The target was cystatin-B from Cyprinoidei, a small protein of the cystatin family of cysteine protease inhibitors. The site spanned one end of its helix, the loop leading into that helix, and the neighboring strands and loops.

Target sequence: MCDIGGWTTEESVTPEVTNICLEVKSDIEEKAGDNFEVYIPLSFASHIVAGTNYVVKVYVGVNKCVHAMIFQALPCNGGELTVNGVQHPKTASEPLIPFDD

Starting binder sequence: SKEEERMAREIMANLKHAFDMILQHVRLAKISEEEALDLEKEVVARAKKKARQLIIAKEVIKKINKEIKKFRKRLKKAKKEGEKYLAKLNQ

This is the structural model for those sequences.
Amino acid sequence: MCDIGGWTTEESVTPEVTNICLEVKSDIEEKAGDNFEVYIPLSFASHIVAGTNYVVKVYVGVNKCVHAMIFQALPCNGGELTVNGVQHPKTASEPLIPFDD
Amino acid sequence: SKEEERMAREIMANLKHAFDMILQHVRLAKISEEEALDLEKEVVARAKKKARQLIIAKEVIKKINKEIKKFRKRLKKAKKEGEKYLAKLNQ
């Protein structure tokens, strides 16, 4: 069961979240087993826990999305990004729900 | 209030950001006009949902509707650019 407590509701991406998605694109592709010519971050939700967990929805073309779990460490820990999981393919209409793999 | 004005500015900035990303993919012929319009609907729906949480919702939605008109004009231009880009790749 995913943890729905403490998570924001799904929001449109900001430039900051878009940049996070772009920085980890190759990690997402590796876990998805595909290379994405189309890569348009759409939405996210977040959860602050000594850093920030993100679940993101990225459009990857032909009515397909990926959902990814990304952790951003606190600035004092270097602010490093880790992709913890990927679900692919997803449809655009599927709800964005935090997950563990 | 100043807080609501800040939130309105964020809604508009994020909307414009999303529109710019969509248009760039059209210019590079990576997505179709139909895909771009479907994405516009999703992005607009989220922006309007957030705007409705504000006391100044009507003012913000009016600005969103103006941005939709600008986006659709830019989309027609981006589609033509994408067609030219594809023609170059296929020569």
């Amino acid at each position: 069961m995913c943890d729905i407590g403490g998570w924001t509701t799904e929001e449109s991406v900001t430039p900051e979240v878009t940049n996070i998605c772009l920085e980890v694109k190759s990690d997402i592709e590796e876990k998805a087993g595909d290379n994405f010519e189309v890569y348009i971050p759409l939405s996210f939700a977040s959860h602050i826990v000594a850093g920030t967990n993100y679940v993101v929805k990225v459009y990857v073309g032909v009515n397909k999305c990926v959902h990814a779990m990304i952790f951003q460490a606190l600035p004092c820990n270097g602010g490093e990004l880790t992709v913890n999981g990927v679900q692919h393919p997803k449809t655009a209409s599927e709800p964005l729900i935090p997950f563990d793999d | 209030s100043k807080e609501e004005e800040r939130m309105a500015r964020e809604i508009m900035a994020n909307l414009k950001h999303a529109f710019d990303m969509i248009l760039q993919h059209v210019r590079l012929a990576k997505i179709s006009e139909e895909e771009a319009l479907d994405l516009e609907k999703e992005v607009v729906a989220r922006a309007k949902k957030k705007a409705r949480q504000l006391i100044i919702a009507k003012e913000v939605i009016k600005k969103i509707n103006k941005e939709i008109k600008k986006f659709r004009k830019r989309l027609k231009k981006a589609k033509k650019e994408g067609e030219k880009y594809l023609a170059k790749l296929n020569q």

All structures and binding effects described here were predicted computationally, and none was measured by experiment.

The starting design, a 91-residue minibinder, met the site with two helices and their connecting loop. From its first helix, Asn14, His17 and Met21 lay against target Thr14, Pro15 and Thr18, while His25 reached target Val38 to Ile40. From its second, Glu35 and Leu39 met target Tyr59, and Arg46 and Lys50 paired with target Glu10 and Glu11. Each variant was compared with its parent, the best design up to that point.

## Alanine 13 to arginine

Changing binder alanine 13 to arginine was predicted to improve binding, and the variant became the parent. Alanine, in the first helix, had made no consistent contact, whereas arginine rested against target Pro15. Its longer reach may have helped, although binder Lys50 lost its salt bridge to target Glu11.

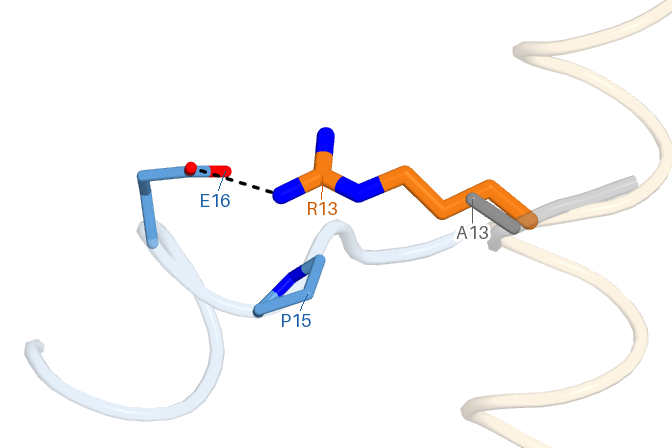
Alanine 13 to arginine near target Pro15 and Glu16, with the old side chain gray, the new one orange and target residues blue. These views use one predicted model apiece and draw its polar contacts as dashes; the discussion ignores those that don't recur across predictions.

## Methionine 21 to glutamine

Predicted affinity fell on changing methionine 21 to glutamine, and the parent was kept. Methionine had packed from the first helix against target Thr18 and Ile40, while glutamine only grazed these residues, Val13 and Pro41. A polar amide probably suited this largely nonpolar patch less well.

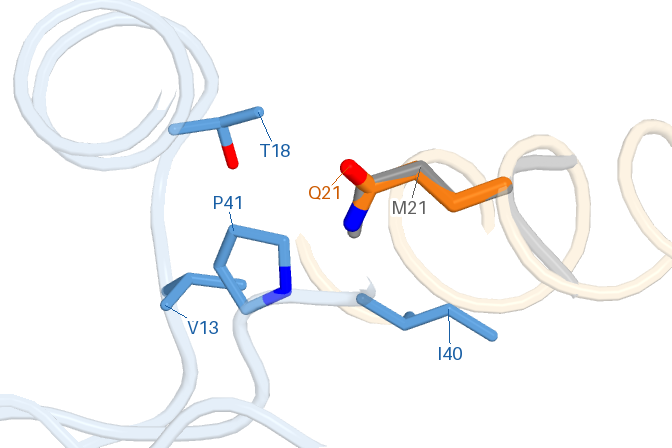
Methionine 21 to glutamine, with target Val13, Thr18, Ile40 and Pro41.

## Histidine 17 to arginine

The change of histidine 17 to arginine, in the first helix, was computed to be strongly unfavorable and was dropped. Both side chains lay against target Pro15 and Thr18, but the hydrogen bond moved from Thr18 to Asn19. The compact ring may have fitted the target helix in a way that a long, charged chain could not.

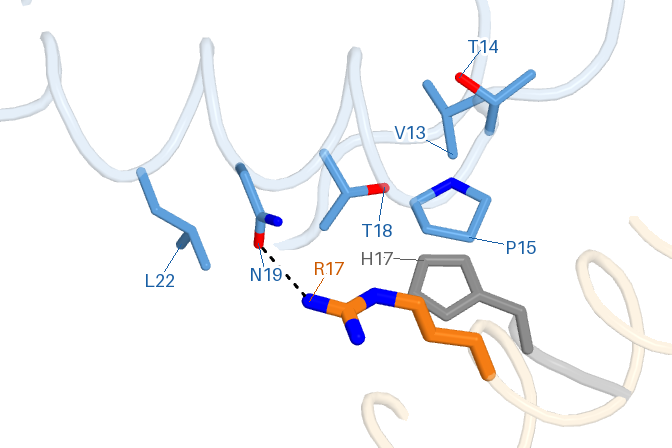
Histidine 17 to arginine, with target residues including Pro15, Thr18 and Asn19.

## Alanine 18 to serine

Changing alanine 18 to serine gave a much better predicted binder, which became the parent. Alanine had no stable contact from this first-helix position, and serine only brushed target Val13. The added hydroxyl brought polarity with little bulk, but the contacts did not explain so large a gain.

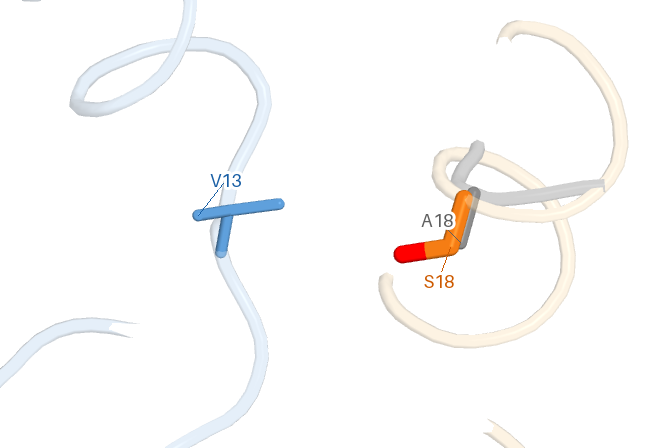
Alanine 18 to serine beside target Val13.

## Serine 18 to tyrosine

Predicted affinity fell sharply with the change of serine 18 to tyrosine, so serine stayed. Where serine had scarcely reached the target, the ring packed against Val13 and Leu42. Binder Lys50 regained its salt bridge, but binder Met21, Leu39 and Glu42 lost their respective contacts with target Pro41, Leu42 and Lys57. The bulky ring probably made room for itself at its neighbors' expense.

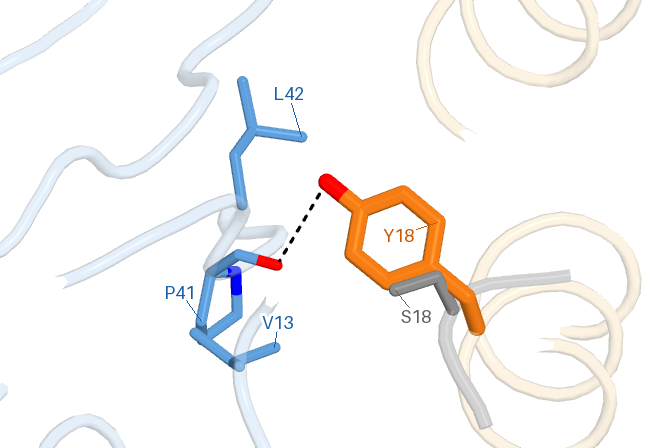
Serine 18 to tyrosine, with target Val13, Pro41 and Leu42.

## Lysine 50 to glutamate

The change of lysine 50 to glutamate, in the second helix, was computed to be favorable and was carried forward. Lysine had made only glancing contact with target Glu11 in the parent. Glutamate hydrogen-bonded to the backbone and side chain of target Ser12, and binder Asn14 gained packing against target Val13. Despite its acidic residues, this loop apparently offered a good place for a hydrogen-bond acceptor.

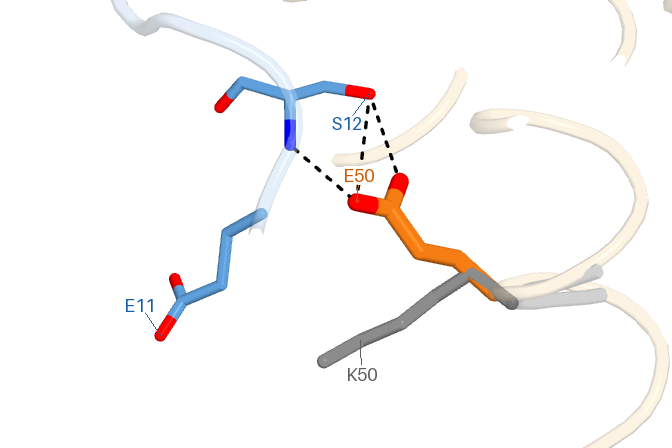
Lysine 50 to glutamate beside target Glu11 and Ser12.

## Glutamate 50 to tyrosine

Changing glutamate 50 to tyrosine was predicted to impair binding, and glutamate was retained. Tyrosine exchanged the bonds to target Ser12 for bonds to the backbone of Glu10 and Glu11, and leaned on Glu11. Binder Arg13 lost a salt bridge it made to target Glu16 in the parent, and binder Asn14 lost contact with target Val13. The new bonds seemingly failed to offset these losses.

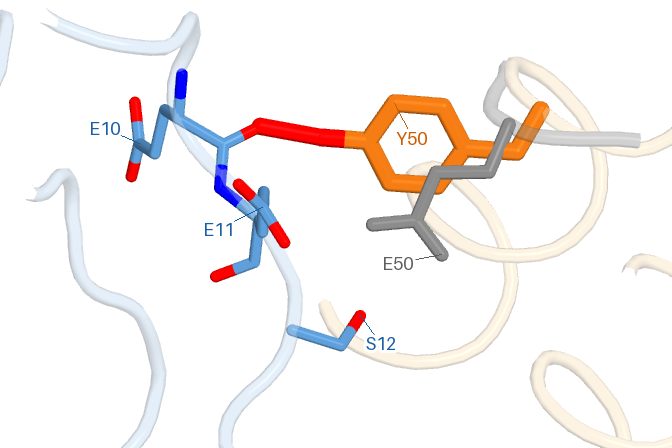
Glutamate 50 to tyrosine, with target Glu10, Glu11 and Ser12.

## Glutamate 35 to phenylalanine

The variant changing glutamate 35 to phenylalanine was expected to be a much weaker binder and was set aside. From the second helix, glutamate had hydrogen-bonded to target Tyr59 and the backbone of Val62, whereas phenylalanine hardly met Tyr59. Among other shifts, binder Glu42 lost its salt bridge to target Lys57, and binder His17 its packing against target Thr14. A large nonpolar ring here may have unsettled the wider interface.

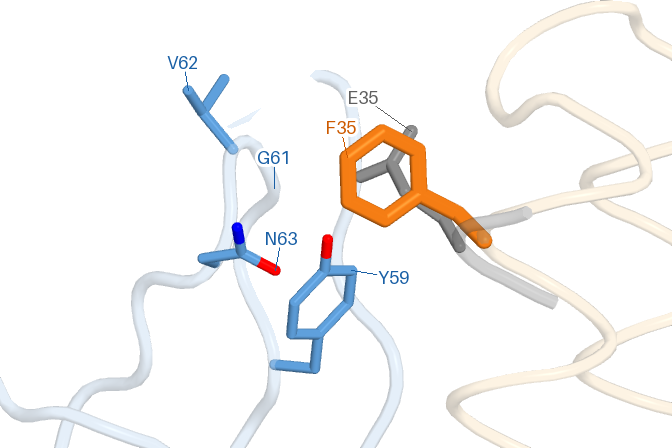
Glutamate 35 to phenylalanine, with target Tyr59, Gly61, Val62 and Asn63.

## Methionine 21 to leucine

Predicted affinity was essentially unchanged on changing methionine 21 to leucine, and the parent stood. Methionine now lay against target Ile40 and Pro41, while leucine met Thr18 and Ile40, and binder Asn14 lost contact with target Val13. Unlike glutamine, leucine preserved nonpolar packing on Ile40, which probably explained its tolerance.

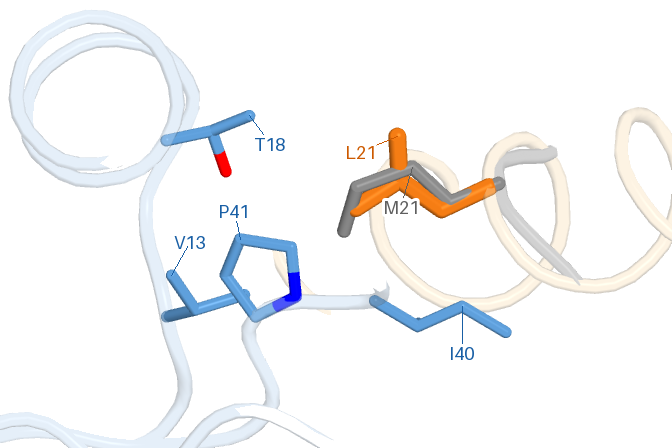
Methionine 21 to leucine among target Val13, Thr18, Ile40 and Pro41.

## Methionine 21 to isoleucine

Changing methionine 21 to isoleucine was computed to be neutral and was not adopted. Isoleucine held target Ile40 but not Pro41, and binder His17 lost its packing against target Thr14. Hydrophobic contact with Ile40 appeared to matter more than exact side-chain shape.

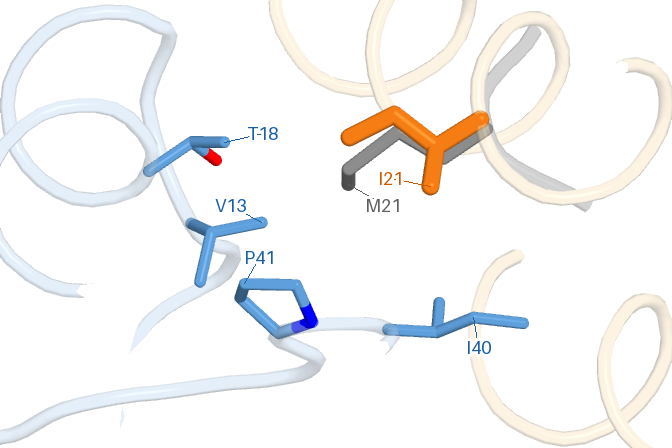
Methionine 21 to isoleucine, with target Val13, Thr18, Ile40 and Pro41.

## Arginine 13 to tyrosine

The change of arginine 13 to tyrosine gave a comparable predicted binder, so arginine remained. Tyrosine still covered target Pro15 but could not form the salt bridge to Glu16, and binder Asn14 no longer packed against target Val13. The charge pair therefore seemed to contribute little.

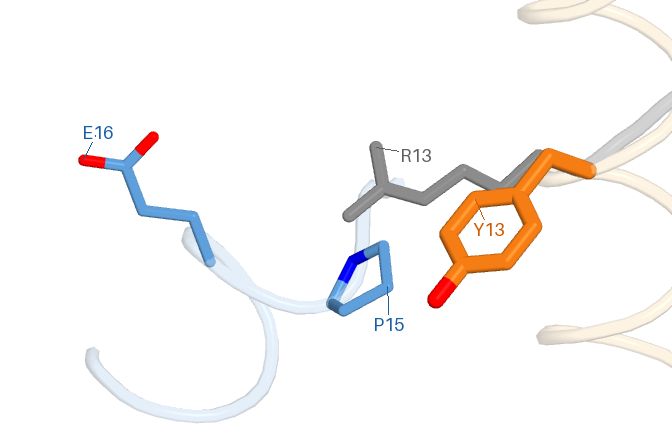
Arginine 13 to tyrosine beside target Pro15 and Glu16.

## Glutamate 42 to phenylalanine

Changing glutamate 42 to phenylalanine, in the second helix, left predicted affinity about level, and the parent was kept. Glutamate had paired with target Lys57 while sitting near the like charge of Glu10. Phenylalanine instead packed against target Leu42, Lys57 and Ala92, and binder Arg46 shifted its contacts from target Ser43 toward Glu10. New packing and reduced repulsion may have balanced the lost salt bridge.

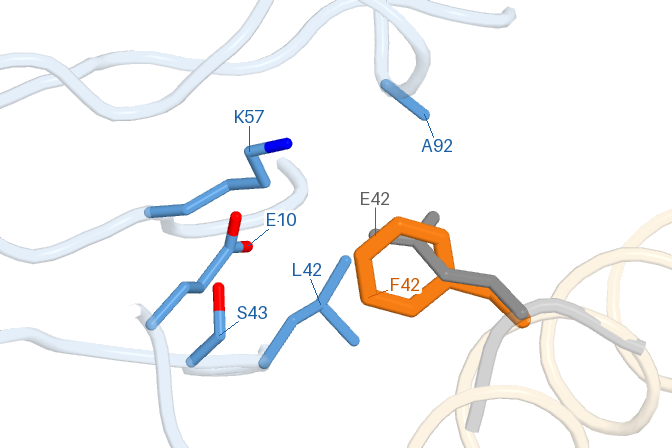
Glutamate 42 to phenylalanine, with target Glu10, Leu42, Ser43, Lys57 and Ala92.

## Glutamate 35 to tryptophan

The change of glutamate 35 to tryptophan was predicted to impair binding severely and was discarded. The variant could not be placed reliably on the target, so what replaced the bonds to target Tyr59 and Val62 was unknown. Together with phenylalanine, it suggested that this position accommodated large aromatic groups poorly.

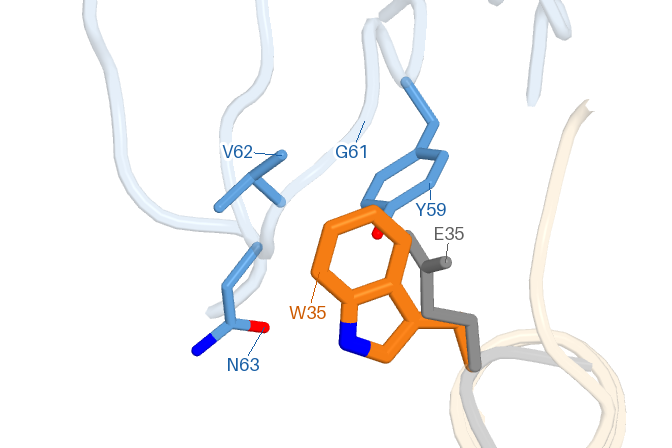
Glutamate 35 to tryptophan, overlaid on the parent's pose, with target Tyr59, Gly61, Val62 and Asn63.

## Arginine 13 to alanine

Returning arginine 13 to alanine had little effect on predicted binding, and arginine stayed. Its contacts with target Pro15 and Glu16 disappeared, as did that between binder Asn14 and target Val13. Arginine's earlier advantage was thus not evident in a parent carrying Ser18 and Glu50, a difference the contacts left unexplained.

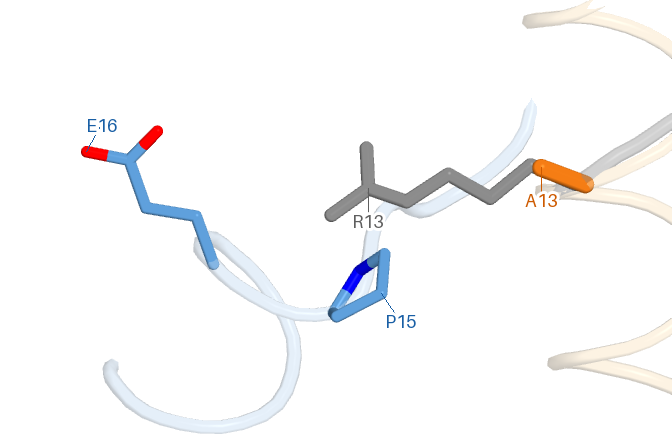
Arginine 13 to alanine near target Pro15 and Glu16.

## Asparagine 14 to serine

The variant changing asparagine 14 to serine was expected to bind about as well as the parent and did not replace it. Asparagine had packed from the first helix against target Val13 and Thr14, whereas serine hydrogen-bonded to the Val13 backbone. That bond may have compensated for lost packing, including that of binder Arg46 against target Glu11.

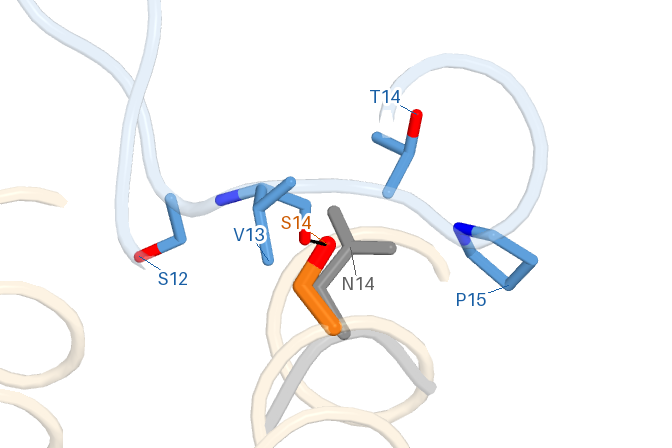
Asparagine 14 to serine, with target Ser12, Val13, Thr14 and Pro15.

## Glutamate 35 to aspartate

Shortening glutamate 35 to aspartate was computed to be roughly neutral, and glutamate was retained. Aspartate lost the hydrogen bonds to target Tyr59 and Val62 and only skimmed Tyr59. Those bonds thus appeared dispensable, and the aromatic variants had more likely suffered from added bulk or the loss of an acidic group.

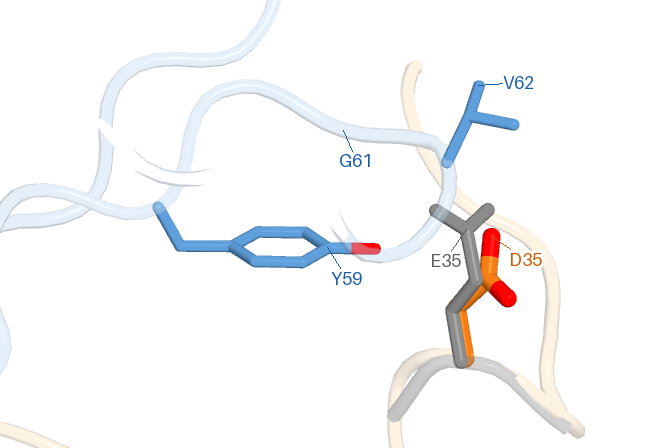
Glutamate 35 to aspartate near target Tyr59, Gly61 and Val62.

## Asparagine 14 to methionine

Changing asparagine 14 to methionine produced a poorer predicted binder, which was not kept. Methionine lay against target Ser12 and Thr14 rather than Val13 and Thr14, while binder Met21 gained contact with target Thr18. Since serine had been tolerated, a smaller polar side chain probably suited this loop better.

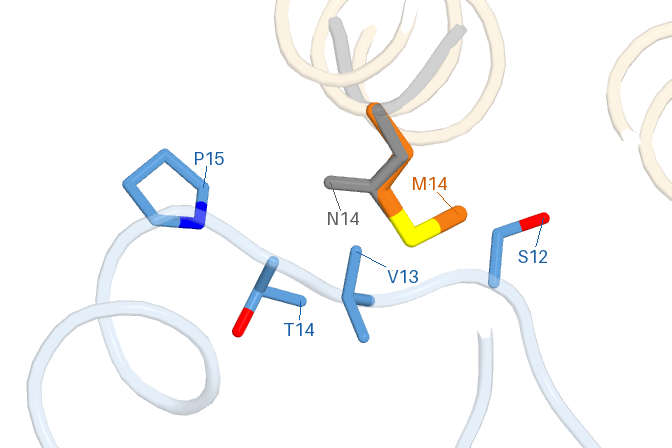
Asparagine 14 to methionine, with target Ser12, Val13, Thr14 and Pro15.

## Glutamate 50 to phenylalanine

Predicted affinity fell with the change of glutamate 50 to phenylalanine, leaving the parent in place. The ring rested on target Glu11 but could not hydrogen-bond to Ser12. Binder His17 and Met21 gained some packing, while Asn14 lost its contact with target Val13. As with tyrosine, losing the Ser12 bonds was a plausible cause.

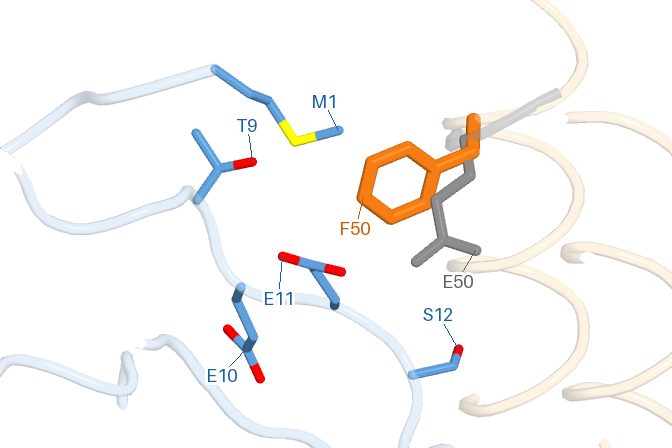
Glutamate 50 to phenylalanine, with target residues including Glu10, Glu11 and Ser12.

## The final design and the preferences of the site

The best design combined alanine 13 to arginine, alanine 18 to serine and lysine 50 to glutamate. It was expected to be a much stronger binder than the starting design, and its interface was modelled with confidence.

Final binder sequence: SKEEERMAREIMRNLKHSFDMILQHVRLAKISEEEALDLEKEVVARAKKEARQLIIAKEVIKKINKEIKKFRKRLKKAKKEGEKYLAKLNQ

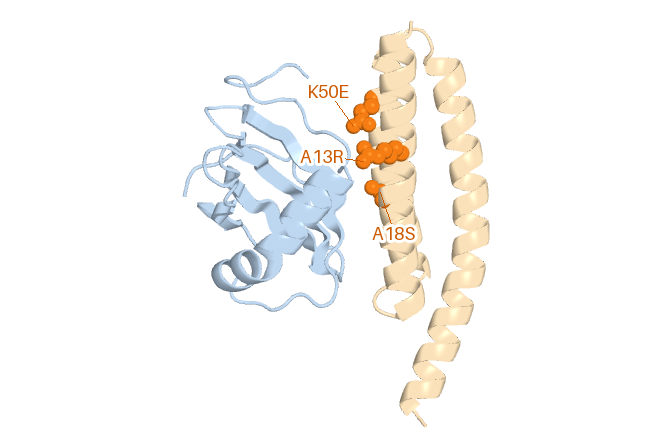
The final complex, with the target pale blue, the binder pale orange and side chains that differ from the start as orange spheres.

On the binder's first helix, the predictions favored histidine at 17, bonded to target Thr18, a small serine at 18, and methionine, leucine or isoleucine at 21 against target Ile40. Position 14 was best served by asparagine or serine. On the second helix, they favored an acidic residue at 35 near target Tyr59 and glutamate at 50, bonded to target Ser12. Positions 13 and 42 tolerated quite different side chains in the final design. Binder His25, Lys30, Ile31, Leu39 and Arg46 also formed the interface, but their preferences went untested.

The predictions argued against aromatic rings at 18, 35 and 50, arginine at 17, glutamine at 21 and methionine at 14. Overall, they favored polar groups facing the target loop around Ser12, hydrophobic packing on Ile40, and little bulk at binder position 18.